# Fitting an antibody to a thioredoxin surface

How does an antibody grip a surface where an exposed tryptophan and small nonpolar residues lie among charged and hydroxyl-bearing side chains? Covering the greasy parts is generally favorable, but polar groups that lose their water need new partners. That is the problem posed by this target, a thioredoxin family protein from an unclassified Haladaptatus. All structures and binding outcomes here are predictions, with no measurements behind them.

Target sequence: MTVTLKDFYADWCGPCKTQDPILDELEEDWGDVSFEKVNVDEEQDIANEYQVRSLPTLIIENDDGVVERFVGVTQREDIEAALEKASA

Starting antibody Fv: VH: EVQLVQSGPEVKKPGASIKVSCRASGYTSTGYAMTWVRQAPGQGLEWMGWIAIKSGFSNSAQKFQGRVTMTTDTSTSTAYMEVRSLRSDDTAVYYCARQDYDDDDGYYFDYWGQGTLVTVSS VL: DIVMTQSPLSLPVTLGQPASISCRSSRGLLLGDGGDFLNWFQQRPGQSPRRLIHNGSNRASGVPDRFSGSGSRTDFTLKISRVEAEDVGVYYCMQGLYEPYTFGQGTKVEIK

Folding the sequences together gives this model.
Amino acid sequence: MTVTLKDFYADWCGPCKTQDPILDELEEDWGDVSFEKVNVDEEQDIANEYQVRSLPTLIIENDDGVVERFVGVTQREDIEAALEKASA
Amino acid sequence: EVQLVQSGPEVKKPGASIKVSCRASGYTSTGYAMTWVRQAPGQGLEWMGWIAIKSGFSNSAQKFQGRVTMTTDTSTSTAYMEVRSLRSDDTAVYYCARQDYDDDDGYYFDYWGQGTLVTVSS
Amino acid sequence: DIVMTQSPLSLPVTLGQPASISCRSSRGLLLGDGGDFLNWFQQRPGQSPRRLIHNGSNRASGVPDRFSGSGSRTDFTLKISRVEAEDVGVYYCMQGLYEPYTFGQGTKVEIK
Repeated sequence: MTVTLKDFYADWCGPCKTQDPILDELEEDWGDVSFEKVNVDEEQDIANEYQVRSLPTLIIENDDGVVERFVGVTQREDIEAALEKASA
Repeated sequence: EVQLVQSGPEVKKPGASIKVSCRASGYTSTGYAMTWVRQAPGQGLEWMGWIAIKSGFSNSAQKFQGRVTMTTDTSTSTAYMEVRSLRSDDTAVYYCARQDYDDDDGYYFDYWGQGTLVTVSS
Repeated sequence: DIVMTQSPLSLPVTLGQPASISCRSSRGLLLGDGGDFLNWFQQRPGQSPRRLIHNGSNRASGVPDRFSGSGSRTDFTLKISRVEAEDVGVYYCMQGLYEPYTFGQGTKVEIK
């Protein structure tokens, strides 16, 4: 089961900067999860594919599809719960 | 010097549409978003949404979704905001404002256009 | 949506005296080290808004040092240490953390 967390952001997005350190810490603890950053100014097609409209947006997916979507800055505890769900 | 210059005032009838322009100069606009804020007469400020200038990626507040379209023309450094199906309570001054965030400068709506008065009346 | 509540809504002040404007958010705005994302704007009569303060306490370029911002989480304050005639206008707080970004109702400052 491949688990991916996609972090949709832009350089002009202030709240996205708040999300970054939370994800950095999670990545150290969740080595089996692929953490991908998606800059919506560079990769608009991917943002459109996932119907992302607000920033930041986190999408957690596995081989079965999207498991969870978070809109806005999201705390570690909620993200970890979704990662556990996706890994199960 | 950063400047945001908006199109002139307009009078519209209910049911019509309006497209407000905001031309940016004095900086490289593709690294920024443009935010739209409106202010009804005698009222406060209301955020409408933003558009990323480089990509055209945009989001609007839910109350405007379905009626508002934001676009850009990077060749002229111009952002556009269109409101369709105008109602009398859409009468407002519409502002564009530059949106950025930088660890060093910390900008949030650091420069504003002069405003565009849109009057919707029968 | 996050509700931003300003107090007072009308603030008559005497020239040279201090003024204080309160802003309360319906949700905490502080997330770790990321700042408060609380902004203050001034709108002079007939003019576009002008940013005064960002991230709760950081004065924007060109803003006189008589303006200061403080507070955290849900409670924020804008202070003018000595009001001048040019400070007449409406002051708005705004949270820029969660979309839709929302403004307070505005506080009208005028000289009495």

Numbering runs sequentially along each chain and follows no antibody scheme. In the starting model, the heavy chain surrounds target W12 and reaches target D41, Q44 and R53. The light chain meets the target helix carrying G14, P15 and T18, along with target loop residues S54 and V73. Each step mutates the best design so far and is compared with it.

## 1. Heavy-chain A33V

Heavy-chain A33, in CDR-H1, rests against target W12. Does A33V leave binding intact?

No, it is predicted to impair binding. Valine still touches W12, but heavy-chain W50 loses target L55 and heavy-chain Y101 loses target G14. The branched side chain probably takes up enough extra room to shift its neighbors. Alanine stays.

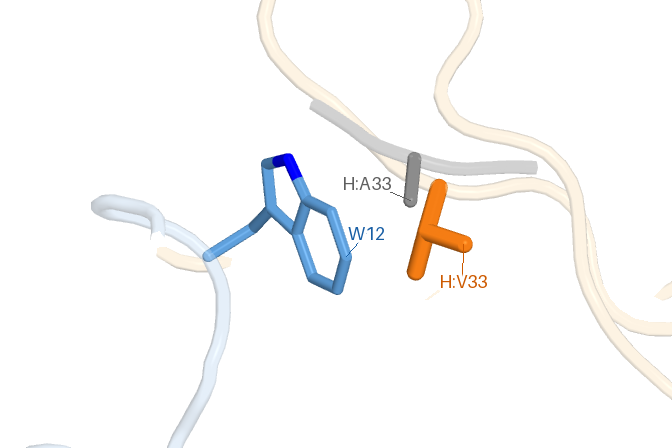
Heavy-chain A33V beside target W12, with the old side chain in gray, the new one in orange and the target in blue. In every panel, a dashed line is a polar contact in that particular model; the description keeps to bonds found in a majority of the models.

## 2. Light-chain E99F

Light-chain E99, in CDR-L3, forms a hydrogen bond with target S54. If we introduce E99F, should we expect the binder to improve?

No, expect a large decline. The variant cannot be placed reliably on the target, so its contacts are unknown. Phenylalanine cannot replace the hydrogen bond, and its ring may be too bulky for this polar spot. The mutation is dropped.

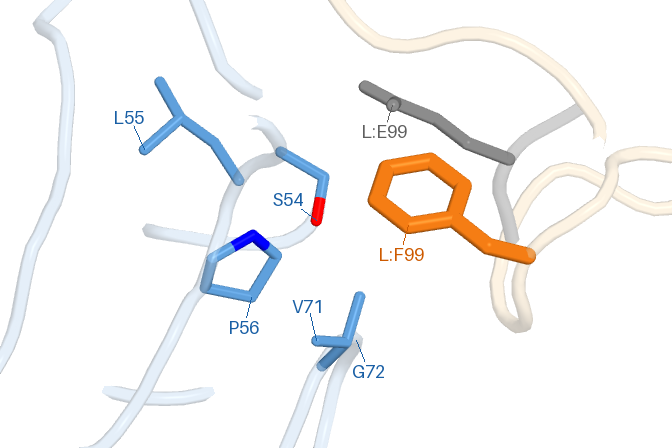
Light-chain E99F with target S54, L55, P56, V71 and G72.

## 3. Heavy-chain S55A + heavy-chain F57D + light-chain F37V

In CDR-H2, heavy-chain S55 hydrogen-bonds to target D41 and touches Q44, while heavy-chain F57 lies against target V40, V52, R53 and L55. Light-chain F37, in CDR-L1, covers target G14, P15 and T18. Does S55A + F57D + F37V leave affinity intact?

No, predicted affinity drops sharply, and no dependable binding arrangement emerges. Removing a hydroxyl and both aromatic rings, while putting a charge beside nonpolar residues, offers several plausible causes that this step cannot separate. The starting design stands.

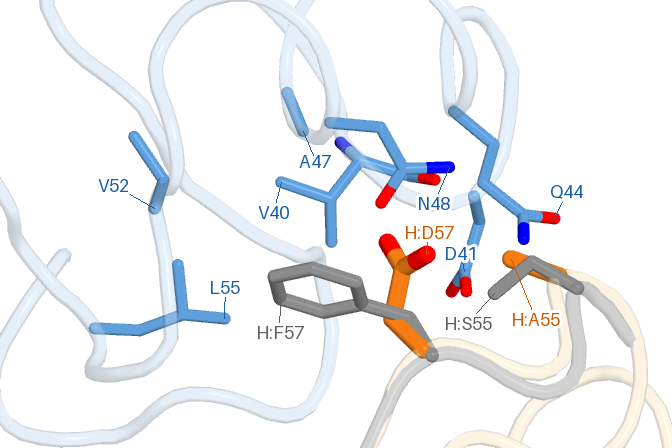
Heavy-chain S55A + F57D, with the variant laid onto the earlier design's pose, near target V40, D41, Q44, V52 and L55.

## 4. Heavy-chain Y32E + light-chain L31F + light-chain G34L

Heavy-chain Y32, in CDR-H1, only grazes target W12. In CDR-L1, light-chain L31 touches target T18 and V73, and light-chain G34 has no consistent target contact. Which direction does binding move with Y32E + L31F + G34L?

Steeply downward, according to the prediction, which settles on no clear complex. Added bulk may crowd CDR-L1, or trading a ring for a charge may unsettle CDR-H1. No single mutation can be blamed, and none is kept.

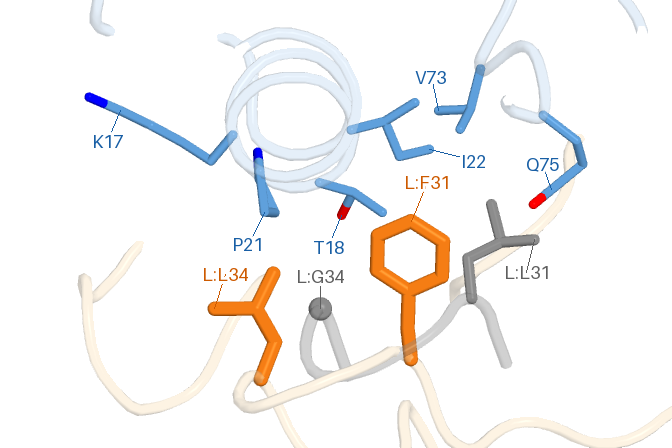
Light-chain L31F + G34L with target K17, T18, P21, I22, V73 and Q75.

## 5. Light-chain L31V

Here light-chain L31, which sits against target T18 and V73, changes alone. Does L31V leave binding intact?

Yes, and it improves predicted binding. Valine touches the same target residues, so the contacts alone do not explain the gain. A shorter, less flexible side chain may fit this nonpolar contact with less strain. L31V is carried forward.

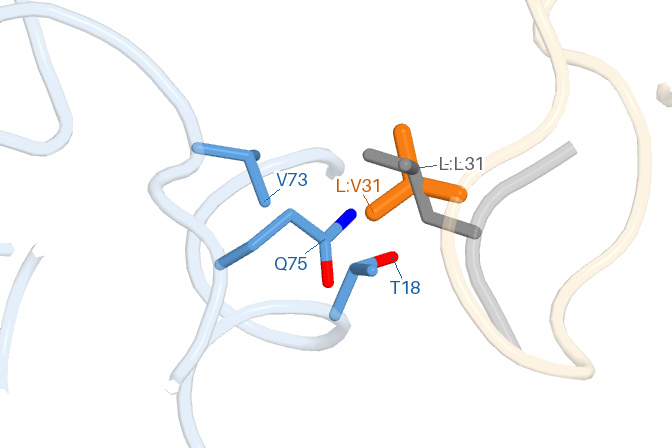
Light-chain L31V with target T18, V73 and Q75.

## 6. Heavy-chain G31D

Heavy-chain G31, in CDR-H1, makes only glancing contact with target W12. Should we expect G31D to improve the binder?

No, expect no meaningful change. Aspartate remains at the fringe of W12, and elsewhere heavy-chain Y108 gains contact with target G14. The new charge probably stays in water, where it neither costs nor contributes much. Glycine is retained.

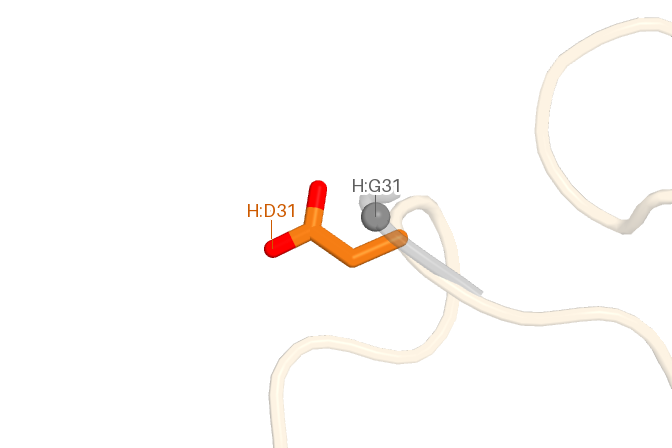
Heavy-chain G31D, with no target residue near enough to be drawn.

## 7. Light-chain L97W

Light-chain L97, in CDR-L3, leans on target P15. Does L97W leave affinity intact?

No, computed affinity falls a long way. Tryptophan meets target T18 and V73 instead of P15, and light-chain V31 loses its contact with V73. Heavy-chain K54 gains contact with target D41. The large ring seems to intrude on space that V31 already serves, so leucine stays.

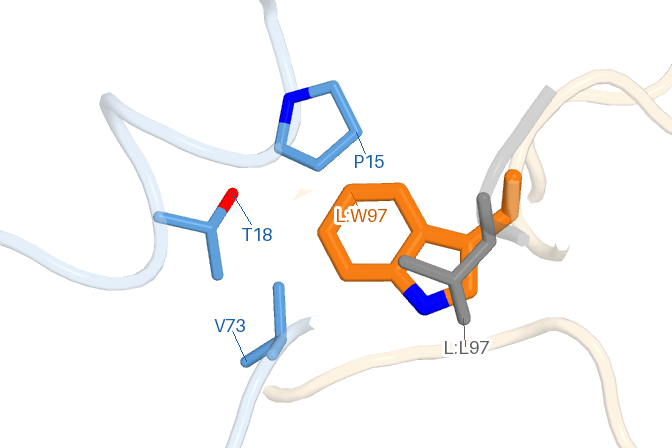
Light-chain L97W with target P15, T18 and V73.

## 8. Light-chain E99D

In the best design so far, light-chain E99 both hydrogen-bonds to target S54 and nestles against it. Which way does binding move with E99D?

Downward, in the prediction. Aspartate keeps the hydrogen bond but loses the close packing, while light-chain L97 gains contact with target V73. Since the charge is unchanged, glutamate's extra reach appears to matter. Together with step 2, this suggests a need for both length and polarity. Glutamate stays.

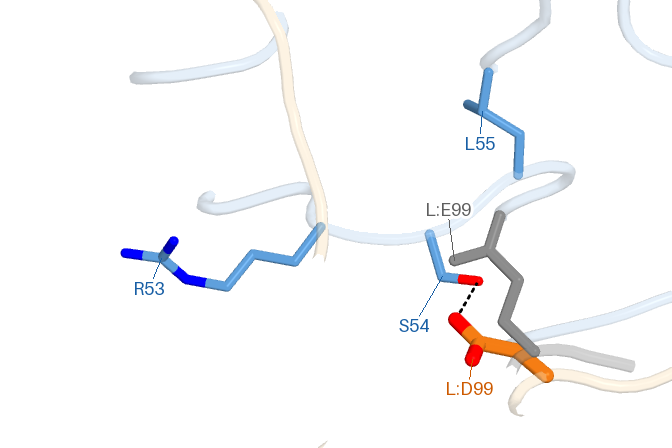
Light-chain E99D with target R53, S54 and L55.

## 9. Heavy-chain Y32F

Heavy-chain Y32 lies at the edge of the interface, just brushing target W12. Does removing its hydroxyl with Y32F leave binding intact?

Yes, and modelled binding improves. Phenylalanine still hardly reaches W12, and light-chain L97 picks up target V73. That contact also appears in step 8, where the design fares worse, so the reason for the gain is unclear. Y32F joins L31V in the best design so far.

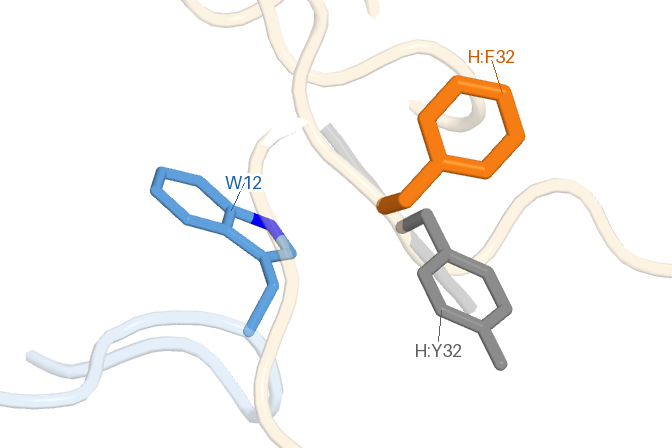
Heavy-chain Y32F with target W12.

## 10. Heavy-chain A52S

Heavy-chain A52, in CDR-H2, is another neighbor in direct contact with target W12. If we introduce A52S, should we expect a better binder?

Yes, improvement is expected. Serine keeps the W12 contact and adds a hydrogen bond to target D41. It is apparently small enough to fit beside the tryptophan while offering the nearby carboxylate a donor. A52S is carried forward.

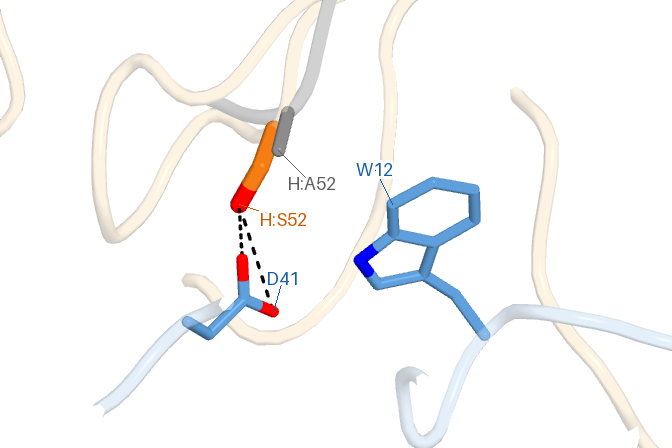
Heavy-chain A52S with target W12 and D41.

## 11. Light-chain Y98A

Light-chain Y98, in CDR-L3, lies over target G72. Is affinity preserved with Y98A?

No, predicted affinity drops. Alanine makes no lasting target contact. Light-chain F37 also loses target G14, light-chain L97 loses target P15, and a backbone hydrogen bond between heavy-chain S55 and target Q44 disappears. Glycine leaves the target backbone open to a flat ring, and that contact may steady the wider interface. Tyrosine stays.

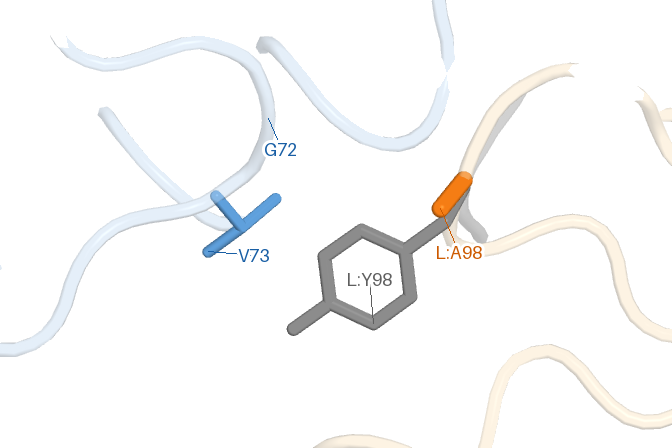
Light-chain Y98A with target G72 and V73.

## 12. Heavy-chain S52I + heavy-chain Y107F + light-chain V31L

Heavy-chain S52 touches target W12 and hydrogen-bonds to D41. Heavy-chain Y107, in CDR-H3, meets target G14, and light-chain V31 meets target T18 and V73. Which direction does binding move with S52I + Y107F + V31L?

Far downward, as computed. Isoleucine touches W12 and D41 but has no hydroxyl to donate, and heavy-chain S55 loses its hold on D41 and its backbone hydrogen bond with target Q44. F107 still meets G14, while L31 keeps T18 but loses V73.

Disruption around D41 is a likely cause, and V31L also reverses the favorable change of step 5, but their shares are unknown. The whole set is dropped.

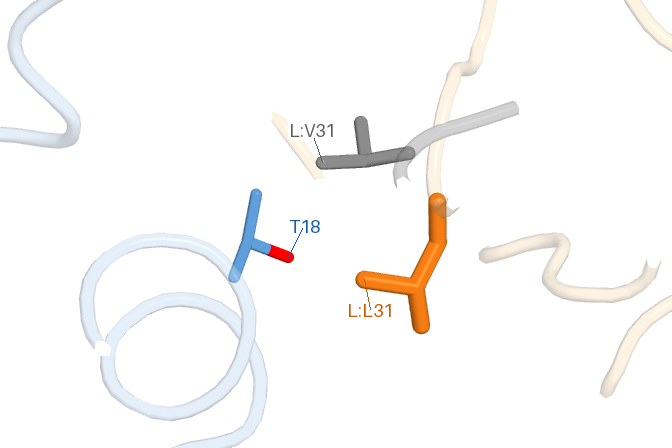
Light-chain V31L near target T18, with the old binder laid onto the new pose.

## 13. Light-chain L30G + G35P + F37Y

These positions all lie in CDR-L1. Light-chain L30 and G35 have no regular contact with the target, while F37 covers target G14, P15 and T18. Does L30G + G35P + F37Y leave binding intact?

Yes, and predicted binding improves. Y37 still covers G14 and P15 and now hydrogen-bonds to the G14 backbone and to T18. P35 skims T18, and G30 has no steady partner. Elsewhere, heavy-chain Y107 gains contact with target C13 and P15, and light-chain Y98 hydrogen-bonds to the backbone of target V73.

The new hydroxyl is an appealing explanation, but glycine and proline may also reshape the loop, so the credit belongs to the set. All three mutations are carried forward.

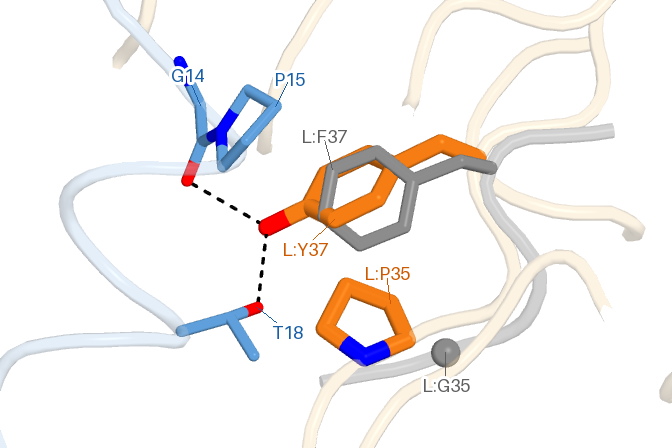
Light-chain G35P + F37Y with target G14, P15 and T18.

## 14. Heavy-chain A33D

Heavy-chain A33 still presses its methyl group against target W12. Should we expect improvement from A33D?

No, expect a severe decline, with no trustworthy model of the complex. Burying a carboxylate against tryptophan is probably costly, and nearby target D41 may repel it. Since valine also fares worse here, the position seems to favor a side chain that is both small and uncharged. Alanine stays.

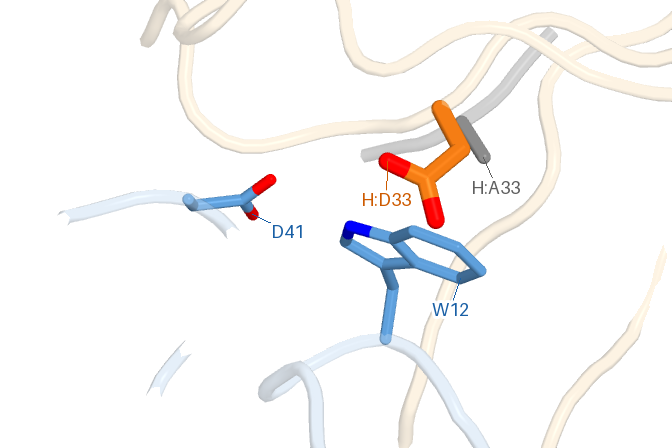
Heavy-chain A33D, with the variant laid onto the earlier design's pose, near target W12 and D41.

## 15. Heavy-chain S58R

Heavy-chain S58, in CDR-H2, has only marginal contact with target R53. Does S58R leave affinity intact?

Yes, predicted affinity is essentially unchanged. Arginine likewise scarcely reaches R53, and heavy-chain F57 gains contact with target L55. The long side chain probably points toward solvent, keeping the positive charges apart. With no clear benefit, S58R is not kept.

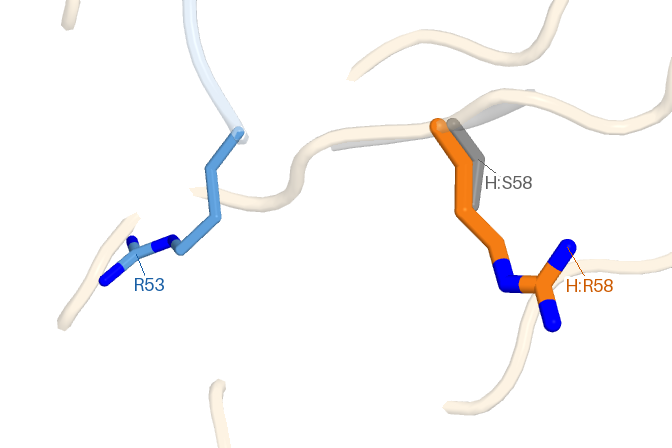
Heavy-chain S58R with target R53.

## The resulting design

The best design overall comes from step 13. It carries heavy-chain Y32F + A52S and light-chain L30G + L31V + G35P + F37Y. It is predicted to bind far better than the starting antibody, and its interface is modelled with confidence.

Final sequences: VH: EVQLVQSGPEVKKPGASIKVSCRASGYTSTGFAMTWVRQAPGQGLEWMGWISIKSGFSNSAQKFQGRVTMTTDTSTSTAYMEVRSLRSDDTAVYYCARQDYDDDDGYYFDYWGQGTLVTVSS VL: DIVMTQSPLSLPVTLGQPASISCRSSRGLGVGDGPDYLNWFQQRPGQSPRRLIHNGSNRASGVPDRFSGSGSRTDFTLKISRVEAEDVGVYYCMQGLYEPYTFGQGTKVEIK

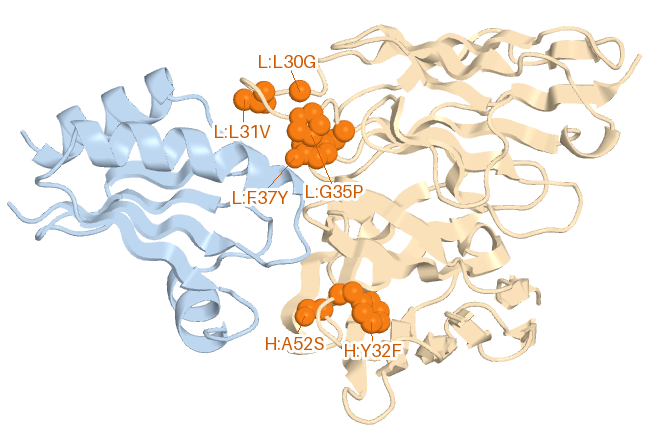
The whole final complex, with the target in pale blue, the antibody in pale orange and the side chains that differ from the start as orange spheres.

## What this target wants from a binder

Around target W12, the predictions favor a close enclosure, formed here by heavy-chain A33, W50, S52, Q99 and Y101. Alanine does best of the residues tried at heavy-chain 33. At heavy-chain 52, a small hydrogen-bond donor joins S55 in satisfying target D41. Heavy-chain F57 covers the patch around target V40 and V52, though neither it nor S55 is tested alone. Phenylalanine is favored over tyrosine at heavy-chain 32, for unclear reasons.

Along target G14, P15, T18 and V73, the predictions favor moderately sized nonpolar side chains, with valine at light-chain 31 and leucine at 97. Tyrosines at light-chain 37 and 98 combine flat packing with hydrogen bonds to the target backbone, although Y37 is supported only as part of a set. Target S54 is best served by the long, polar glutamate at light-chain 99.

The predictions argue against extra bulk or charge at heavy-chain 33, large rings at light-chain 97 or 99, and shortening light-chain 98 or 99. Charges added at the rim, at heavy-chain 31 and 58, make little difference. Overall, they favor modest changes that preserve packing and place a hydroxyl where the target has a partner for it.